A serine set between two glycines lay in a loop at the centre of this site, on an alpha/beta fold hydrolase from Enterobacteriaceae. The binder was an antibody Fv. All structures and outcomes here were predicted by computation, and none came from an assay.

Target sequence: MNTIYERGASPFIPGFELRDVVLENGIMLRVAIGGSGAPLVMLHGHPQNHVTWRKVAPELAKYYTVILPDLRGYGDSSKPASDETHRPYSKRVMANDIVMLMNALQIQTFSFIGDG

Starting Fv: VH: QVQLQQSGAELARPGASVKLSCKASGYTFNWYNMNWVKQRTGQGLEWIGEININLGLIYYNEKFKGKATLTADKSSSTAYMQLSSLTSEDSAVYFCTRVDVDHSDGGYYFDYWGQGTLVTVSA VL: QAVVTQESALTTSPGETVTLTCRSSTGAITDSHFANWVQEKPDHLFTGLIGGTSNRLPGVPARFSGSLIGDKAALTITGAQTEDEAIYFCALKYNNVWVFGGGTKLTVL

Predicted structure:
Amino acid sequence: MNTIYERGASPFIPGFELRDVVLENGIMLRVAIGGSGAPLVMLHGHPQNHVTWRKVAPELAKYYTVILPDLRGYGDSSKPASDETHRPYSKRVMANDIVMLMNALQIQTFSFIGDG
Amino acid sequence: QVQLQQSGAELARPGASVKLSCKASGYTFNWYNMNWVKQRTGQGLEWIGEININLGLIYYNEKFKGKATLTADKSSSTAYMQLSSLTSEDSAVYFCTRVDVDHSDGGYYFDYWGQGTLVTVSA
Amino acid sequence: QAVVTQESALTTSPGETVTLTCRSSTGAITDSHFANWVQEKPDHLFTGLIGGTSNRLPGVPARFSGSLIGDKAALTITGAQTEDEAIYFCALKYNNVWVFGGGTKLTVL
């Protein structure tokens, strides 16, 4: 069972709430969530965090339930140590975090927008 | 088959509270939003609020903030609405209705409705 | 709070085309309002017809169509039938909240 901590209103994105979601793999992701409608996940690129979406997320929240995680290693999410293989930050590992996040939120189907 | 089965009629005195239920069956309760609607004498409908079962996001009509409280129990597939500090203006029929959100068209659908619960507030 | 306005009553005849309208006090209705149309028949029998402006729910007869006309949302019944006599409500989404119109009583004579 995943643990979700409510963290109050986002100071950067109007109408969004912050949560910390502890995934089954032990990674904690900071997530901003807002809007109503079909789920839409927006993934920031390197070296950003979820606040990169602050200009577009409120408009999209008119149409979608918008979910904005900080990827592992960024923003207020867990920052596990990297090693010489860089495997803790591989695309596969980070993509699996998002799958685990959606499972923790009990979301079966969703759209996404990625930057990189 | 989708069904929304609402609790029976309520008779209450002013100042009391009532808690209405809406039991869902025939679909995965967690995957849809539940909405509540008040039908006034005559033909008017008022939207009260929506609860997103999975995310716990709750939005209220400003008129009903402090009057209505929406909750849900995933284990029993039941949505609830509590009405507090009842007055005669709260006498109405109350409906639960499911919202179906389709990714392909991005639309909202009030697709299934409960049978309604009559609330009567009398001195 | 926004006010959503509908004709209070309309009368048509079997086989005729009738259009019901829905107006927002805040300005032009767009797809961001996700206009819904809901039918109420006697004894509180509610049936969803249209969502997202123009999307017909499964099982709804093809004679029902939704659109935007000028600044308004519209429900058009092409070839009205006697069983279409009902009260029709529109609902508009304003960000995360909904506002219902007052309903249009459609009489089919």

Numbering runs sequentially along each chain. Binder residues are labelled heavy or light; all others, including that serine, Ser36, belong to the target. The starting Fv was the first working design, and each mutant was built on the working design and compared with it.

## Heavy H103F

Heavy His103, in CDR-H3, lay against target Ala38, Pro39 and Phe110 and hydrogen-bonded to Ser111. Bearing H103F, the binder was predicted to bind about as strongly as before, and the replacement was not kept. Phenylalanine contacted Ala38, Pro39 and Thr109 while neighbouring contacts rearranged, so the histidine's hydrogen bond seemed dispensable.

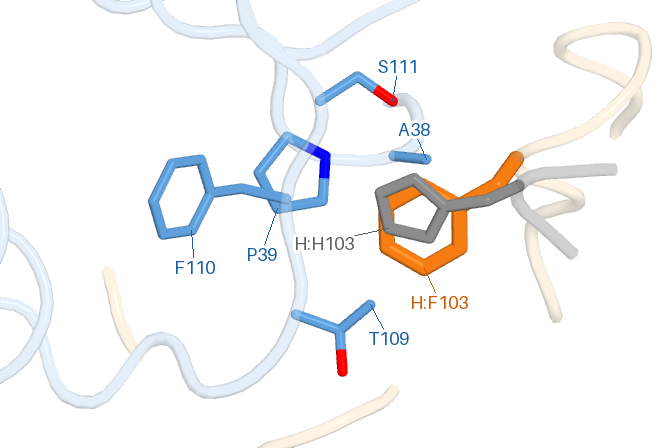
Heavy H103F near Ala38, Pro39 and Phe110, with the old side chain gray, the new one orange and target residues blue. Only one of the repeated predictions is pictured each time, with dashes for its possible hydrogen bonds; the text follows the consensus of the predictions, so the two can differ.

## Heavy Y59Q

Heavy Tyr59, in CDR-H2, rested on target Gly35 and hydrogen-bonded to its backbone. The modelled interface for Y59Q was far worse than the working design's. No reliable complex emerged; flexible glutamine probably could not substitute for a flat ring over glycine.

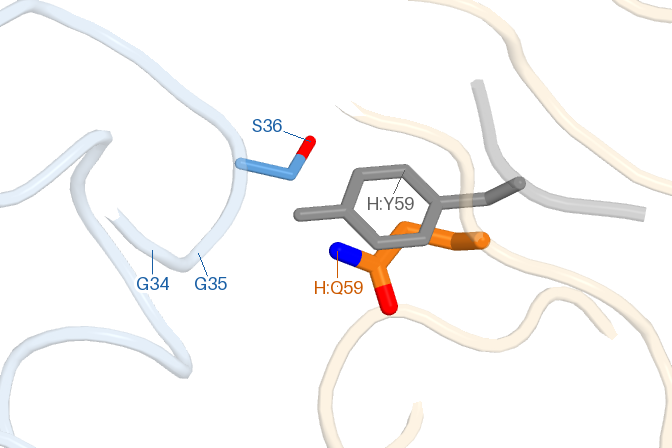
Heavy Y59Q beside target Gly34, Gly35 and Ser36.

## Heavy G56S

Heavy Gly56, in CDR-H2, only grazed target Arg19. G56S left predicted binding about where it was and was not adopted. Serine was equally peripheral, apparently having little to engage.

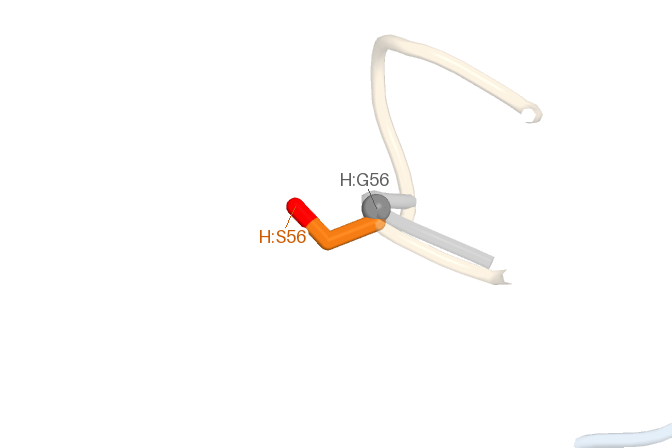
Heavy G56S, with no target residue near enough to draw.

## Heavy L57T

Heavy Leu57, in CDR-H2, leaned on Ile33 in a target strand. With L57T, the binder was expected to bind far less strongly. Its placement became uncertain, plausibly because the shorter, more polar threonine covered isoleucine poorly.

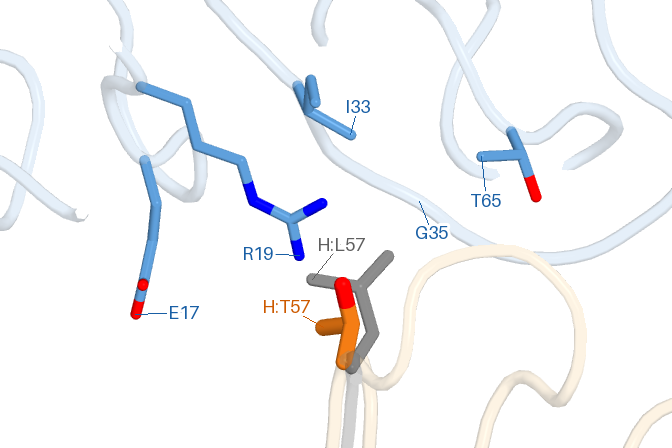
Heavy L57T near target Glu17, Arg19 and Ile33.

## Heavy Y59F and H103F

These replacements removed the hydroxyl from heavy Tyr59, hydrogen-bonded to the Gly35 backbone, and the imidazole from heavy His103, beside Ala38 and Pro39. The pair's computed interface was far worse, with no dependable binding geometry. Because H103F alone had been neutral, suspicion fell on the lost tyrosine hydroxyl, although Y59F was not tested separately.

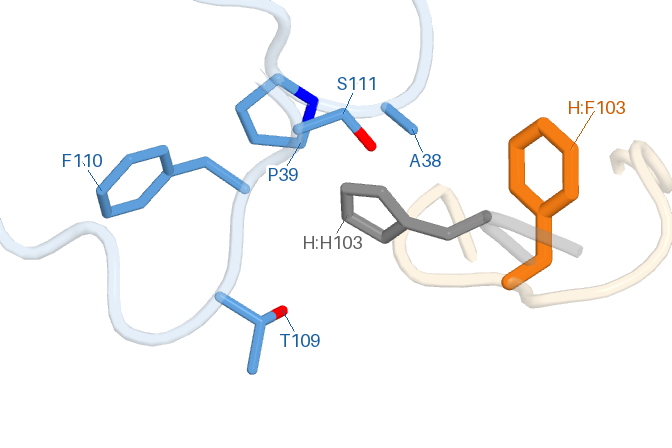
Heavy H103F in the double mutant, near target Ala38, Pro39 and Phe110.

## Heavy L55V

Heavy Leu55, in CDR-H2, contacted target Ile33 and Leu105, and its backbone hydrogen-bonded to Arg19. L55V left modelled binding essentially unchanged and was not carried forward. Valine kept the backbone bond and met Ile107 instead. Hydrogen bonds to Gln106 gave way to others at Ser36 and Thr65, suggesting an even trade.

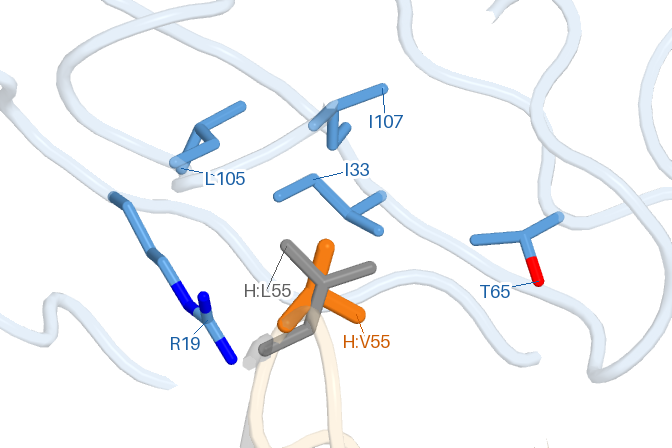
Heavy L55V among target Arg19, Ile33, Leu105 and Ile107.

## Heavy E50I and V101L

Heavy Glu50, in CDR-H2, was marginally in contact with target Ser36, while heavy Val101, in CDR-H3, sat against Gly37 and Ala38. Bearing E50I and V101L, the binder was predicted to bind much more weakly. No trustworthy complex was obtained. Either lost polarity or added bulk beside the loop could have been responsible.

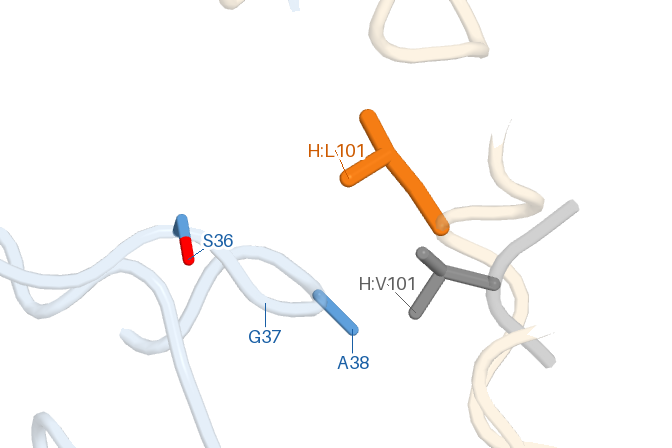
Heavy V101L beside target Ser36, Gly37 and Ala38.

## Light K93Q

Light Lys93, in CDR-L3, hydrogen-bonded to target Ser36 and the Lys62 backbone. The predicted interface for K93Q was much poorer than the working design's. The Fv could not be placed with confidence; shorter, uncharged glutamine presumably failed to bridge the two residues.

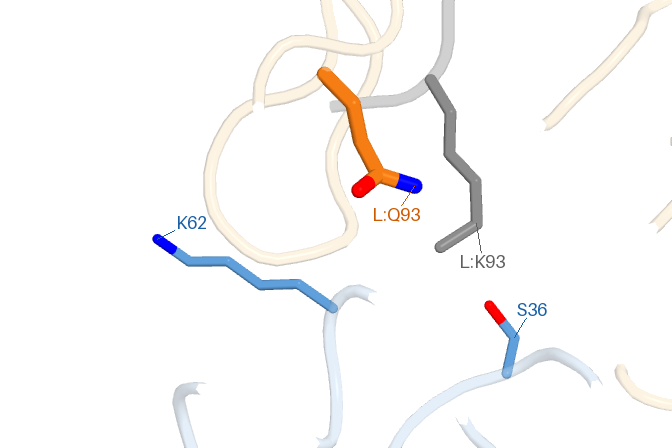
Light K93Q with target Ser36 and Lys62.

## Heavy Y108L and light N95S

Heavy Tyr108, in CDR-H3, covered target Ser36 and Gly37, and light Asn95, in CDR-L3, just brushed Ser36 and Lys62. Together, Y108L and N95S shifted predicted binding favorably, and this mutant became the working design.

Leucine retained the Gly37 contact, and the new serine settled against Lys62. Heavy Leu57 reached Gly34, heavy Tyr59 reached Ser36, and light Lys93 gained a bond to the Ser36 backbone, though light Phe34 lost Tyr63. Smaller side chains may have let the loop seat more closely, but neither replacement could be credited alone.

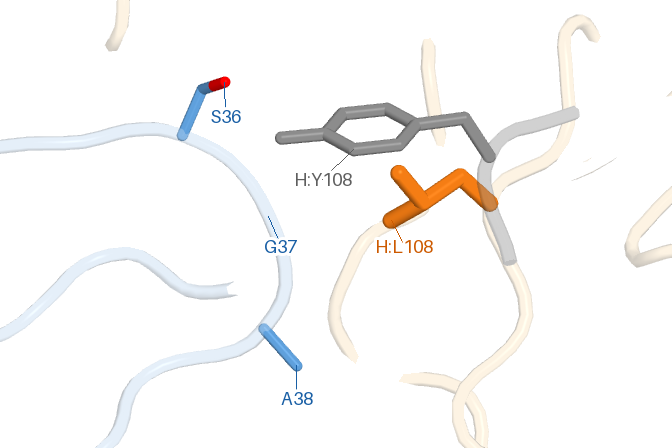
Heavy Y108L beside target Ser36, Gly37 and Ala38.

## Light N96T

Light Asn96, in CDR-L3, lay against target Gly35 and Ser36, hydrogen-bonding to the serine's side chain and backbone. With N96T, the binder was predicted to bind more strongly, and the replacement joined the working design.

Threonine kept the packing without those bonds. Heavy Glu50 now hydrogen-bonded to Ser36, while light Lys93 lost its bond to that side chain. The compact threonine may have allowed the serine hydroxyl a better partner in the carboxylate.

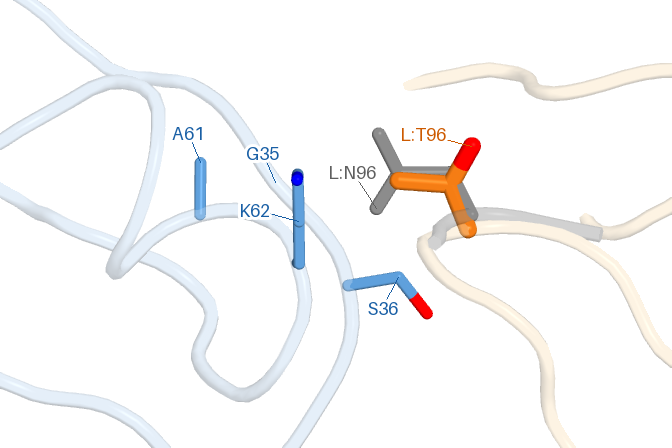
Light N96T near target Gly35, Ser36 and Lys62.

## Heavy L57K

Heavy Leu57 now touched both Ile33 and Gly34 of the target. The modelled interface for L57K was far worse, and no credible arrangement was found. Together with the threonine result, this suggested a need for a nonpolar side chain over the strand.

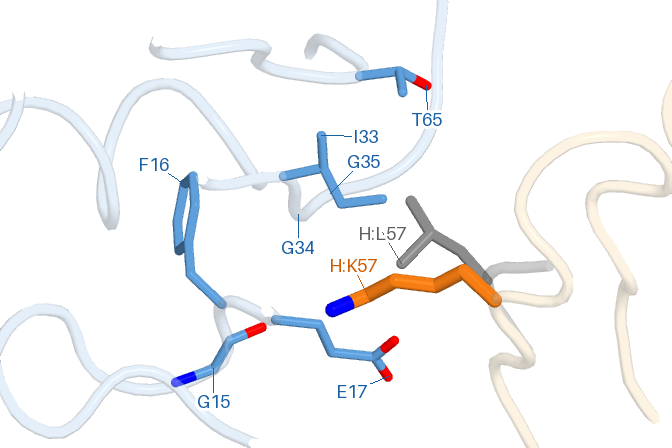
Heavy L57K laid onto the earlier design's pose, near target Glu17, Ile33 and Gly34.

## Heavy L55F

In the working design, heavy Leu55 contacted target Leu105 and kept its backbone bond to Arg19. L55F shifted computed binding unfavorably. The ring preserved that bond and touched Ile33, Thr65, Leu105 and Ile107, but heavy Asn30 lost its contact with Gln106 and heavy Asn54 its hydrogen bond there. The extra bulk may have displaced these neighbours.

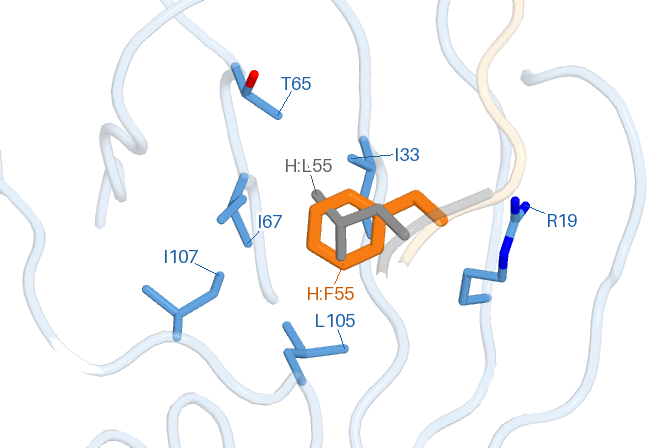
Heavy L55F among target Ile33, Thr65, Leu105 and Ile107.

## Heavy L55R

The same heavy leucine, next to target Leu105 and Arg19, was changed to arginine. Bearing L55R, the binder was expected to bind far less strongly. No convincing complex formed in the model, probably because a positive charge suited neither the hydrophobic patch nor nearby Arg19.

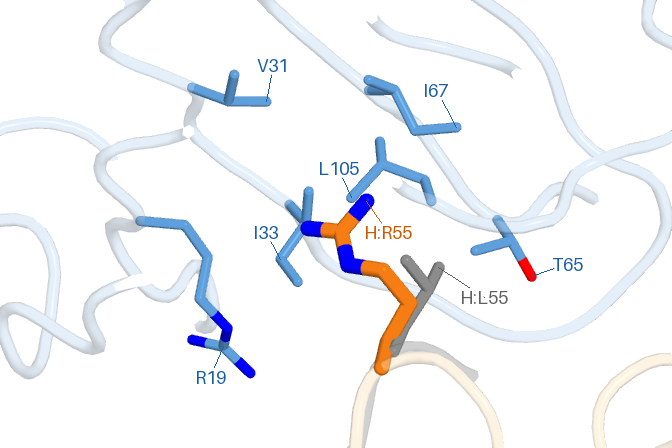
Heavy L55R laid onto the earlier design's pose, near target Arg19, Ile33 and Leu105.

## Light S32Y and T96P

Light Ser32, in CDR-L1, touched Tyr63 in a target helix, and light Thr96 rested on Gly35 and Ser36. The predicted interface for S32Y with T96P was worse than the working design's. The new tyrosine still met Tyr63, but proline scarcely reached Ser36, and light Lys93 lost its bond to the Lys62 backbone. Looser packing against the loop was a plausible cause, though the replacements were not separated.

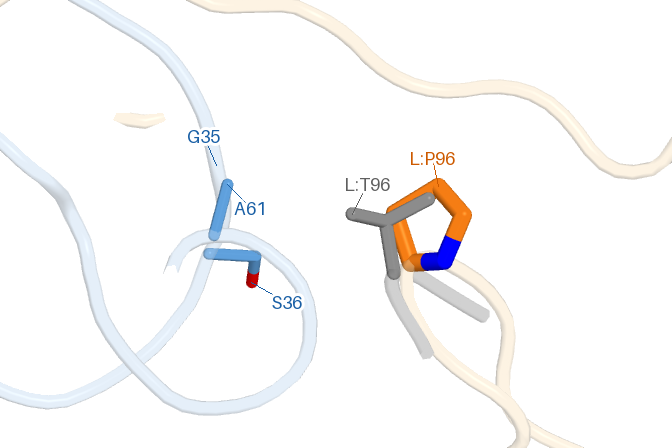
Light T96P near target Gly35, Ser36 and Ala61.

## Heavy L55T

Heavy Leu55, adjoining target Leu105 and bonded through its backbone to Arg19, was replaced by threonine. L55T shifted predicted binding sharply for the worse, leaving the binding mode unresolved. Similarly shaped valine had been tolerated, albeit in the starting design, so the hydroxyl was probably unwelcome on this nonpolar patch.

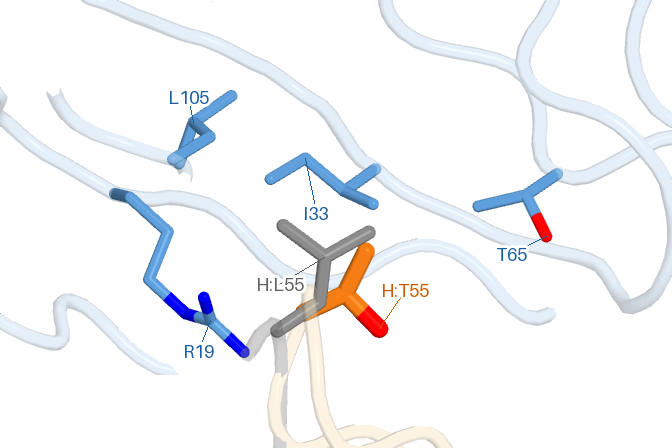
Heavy L55T near target Arg19, Ile33 and Leu105.

## Heavy D102S and light S32T

Heavy Asp102, in CDR-H3, made only glancing contact with target Thr109, while light Ser32 touched Tyr63. Bearing D102S and S32T, the binder was predicted to bind more strongly, and both entered the working design. Heavy Ser102 hydrogen-bonded through its backbone to Thr109, and light Thr32 stayed against Tyr63. The new bond may have helped, but the individual contributions were unknown.

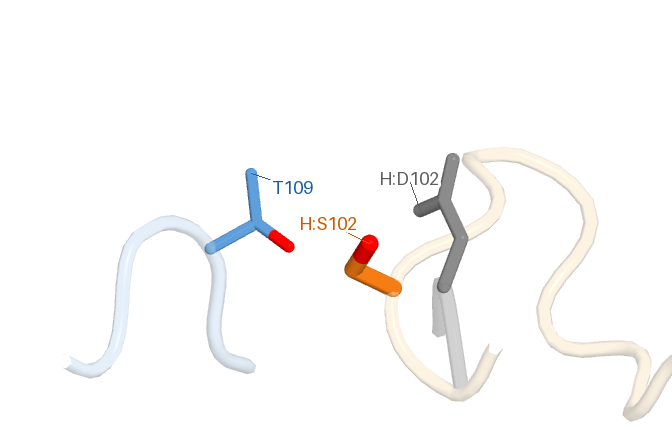
Heavy D102S beside target Thr109.

## Light S95Q

Light Ser95 sat against target Lys62. The computed interface for S95Q was worse than the working design's. Glutamine touched the same lysine, so the contacts did not explain the decline.

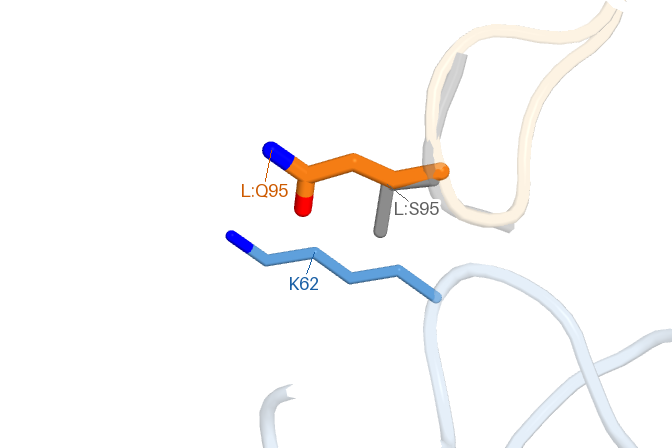
Light S95Q beside target Lys62.

## The final design and what the target favored

The best design carried heavy D102S and Y108L with light S32T, N95S and N96T. Its predicted binding was far better than that of the starting Fv, with moderate confidence in the modelled interface.

Final Fv: VH: QVQLQQSGAELARPGASVKLSCKASGYTFNWYNMNWVKQRTGQGLEWIGEININLGLIYYNEKFKGKATLTADKSSSTAYMQLSSLTSEDSAVYFCTRVDVSHSDGGLYFDYWGQGTLVTVSA VL: QAVVTQESALTTSPGETVTLTCRSSTGAITDTHFANWVQEKPDHLFTGLIGGTSNRLPGVPARFSGSLIGDKAALTITGAQTEDEAIYFCALKYSTVWVFGGGTKLTVL

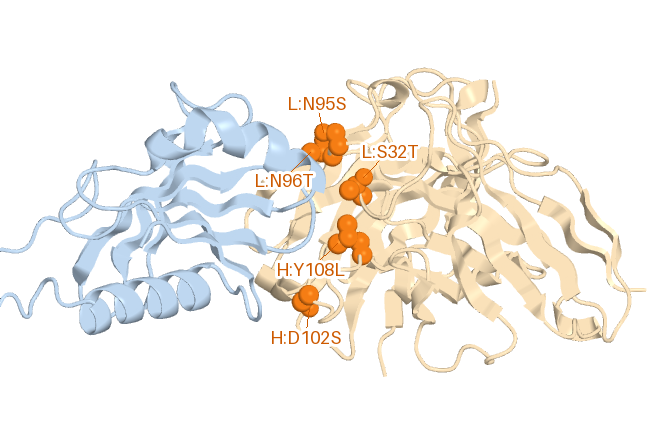
The final complex, with the target pale blue, the binder pale orange and side chains that differ from the start as orange spheres.

The predictions favored close, selectively polar contact with the target's Gly35–Ser36–Gly37 loop. Heavy Tyr59 offered a ring and a hydroxyl to Gly35, light Lys93 bridged the Ser36 and Lys62 backbones, heavy Glu50 bonded to Ser36, and compact light Thr96 lay alongside. Heavy Val101 and Leu108 covered Gly37. Small polar residues at heavy 102 and light 32 and 95 also suited the models, although each arrived as part of a pair.

Over target Ile33 and Leu105, the predictions favored medium-sized aliphatic side chains at heavy 55 and 57, with heavy Asn30 and Asn54 hydrogen-bonding to nearby Gln106. Heavy 56 and 103 each tolerated the replacement tried. The models argued against polar or charged residues at heavy 55 and 57, an aromatic ring at heavy 55, glutamine at light 95, and giving up heavy Tyr59 or light Lys93.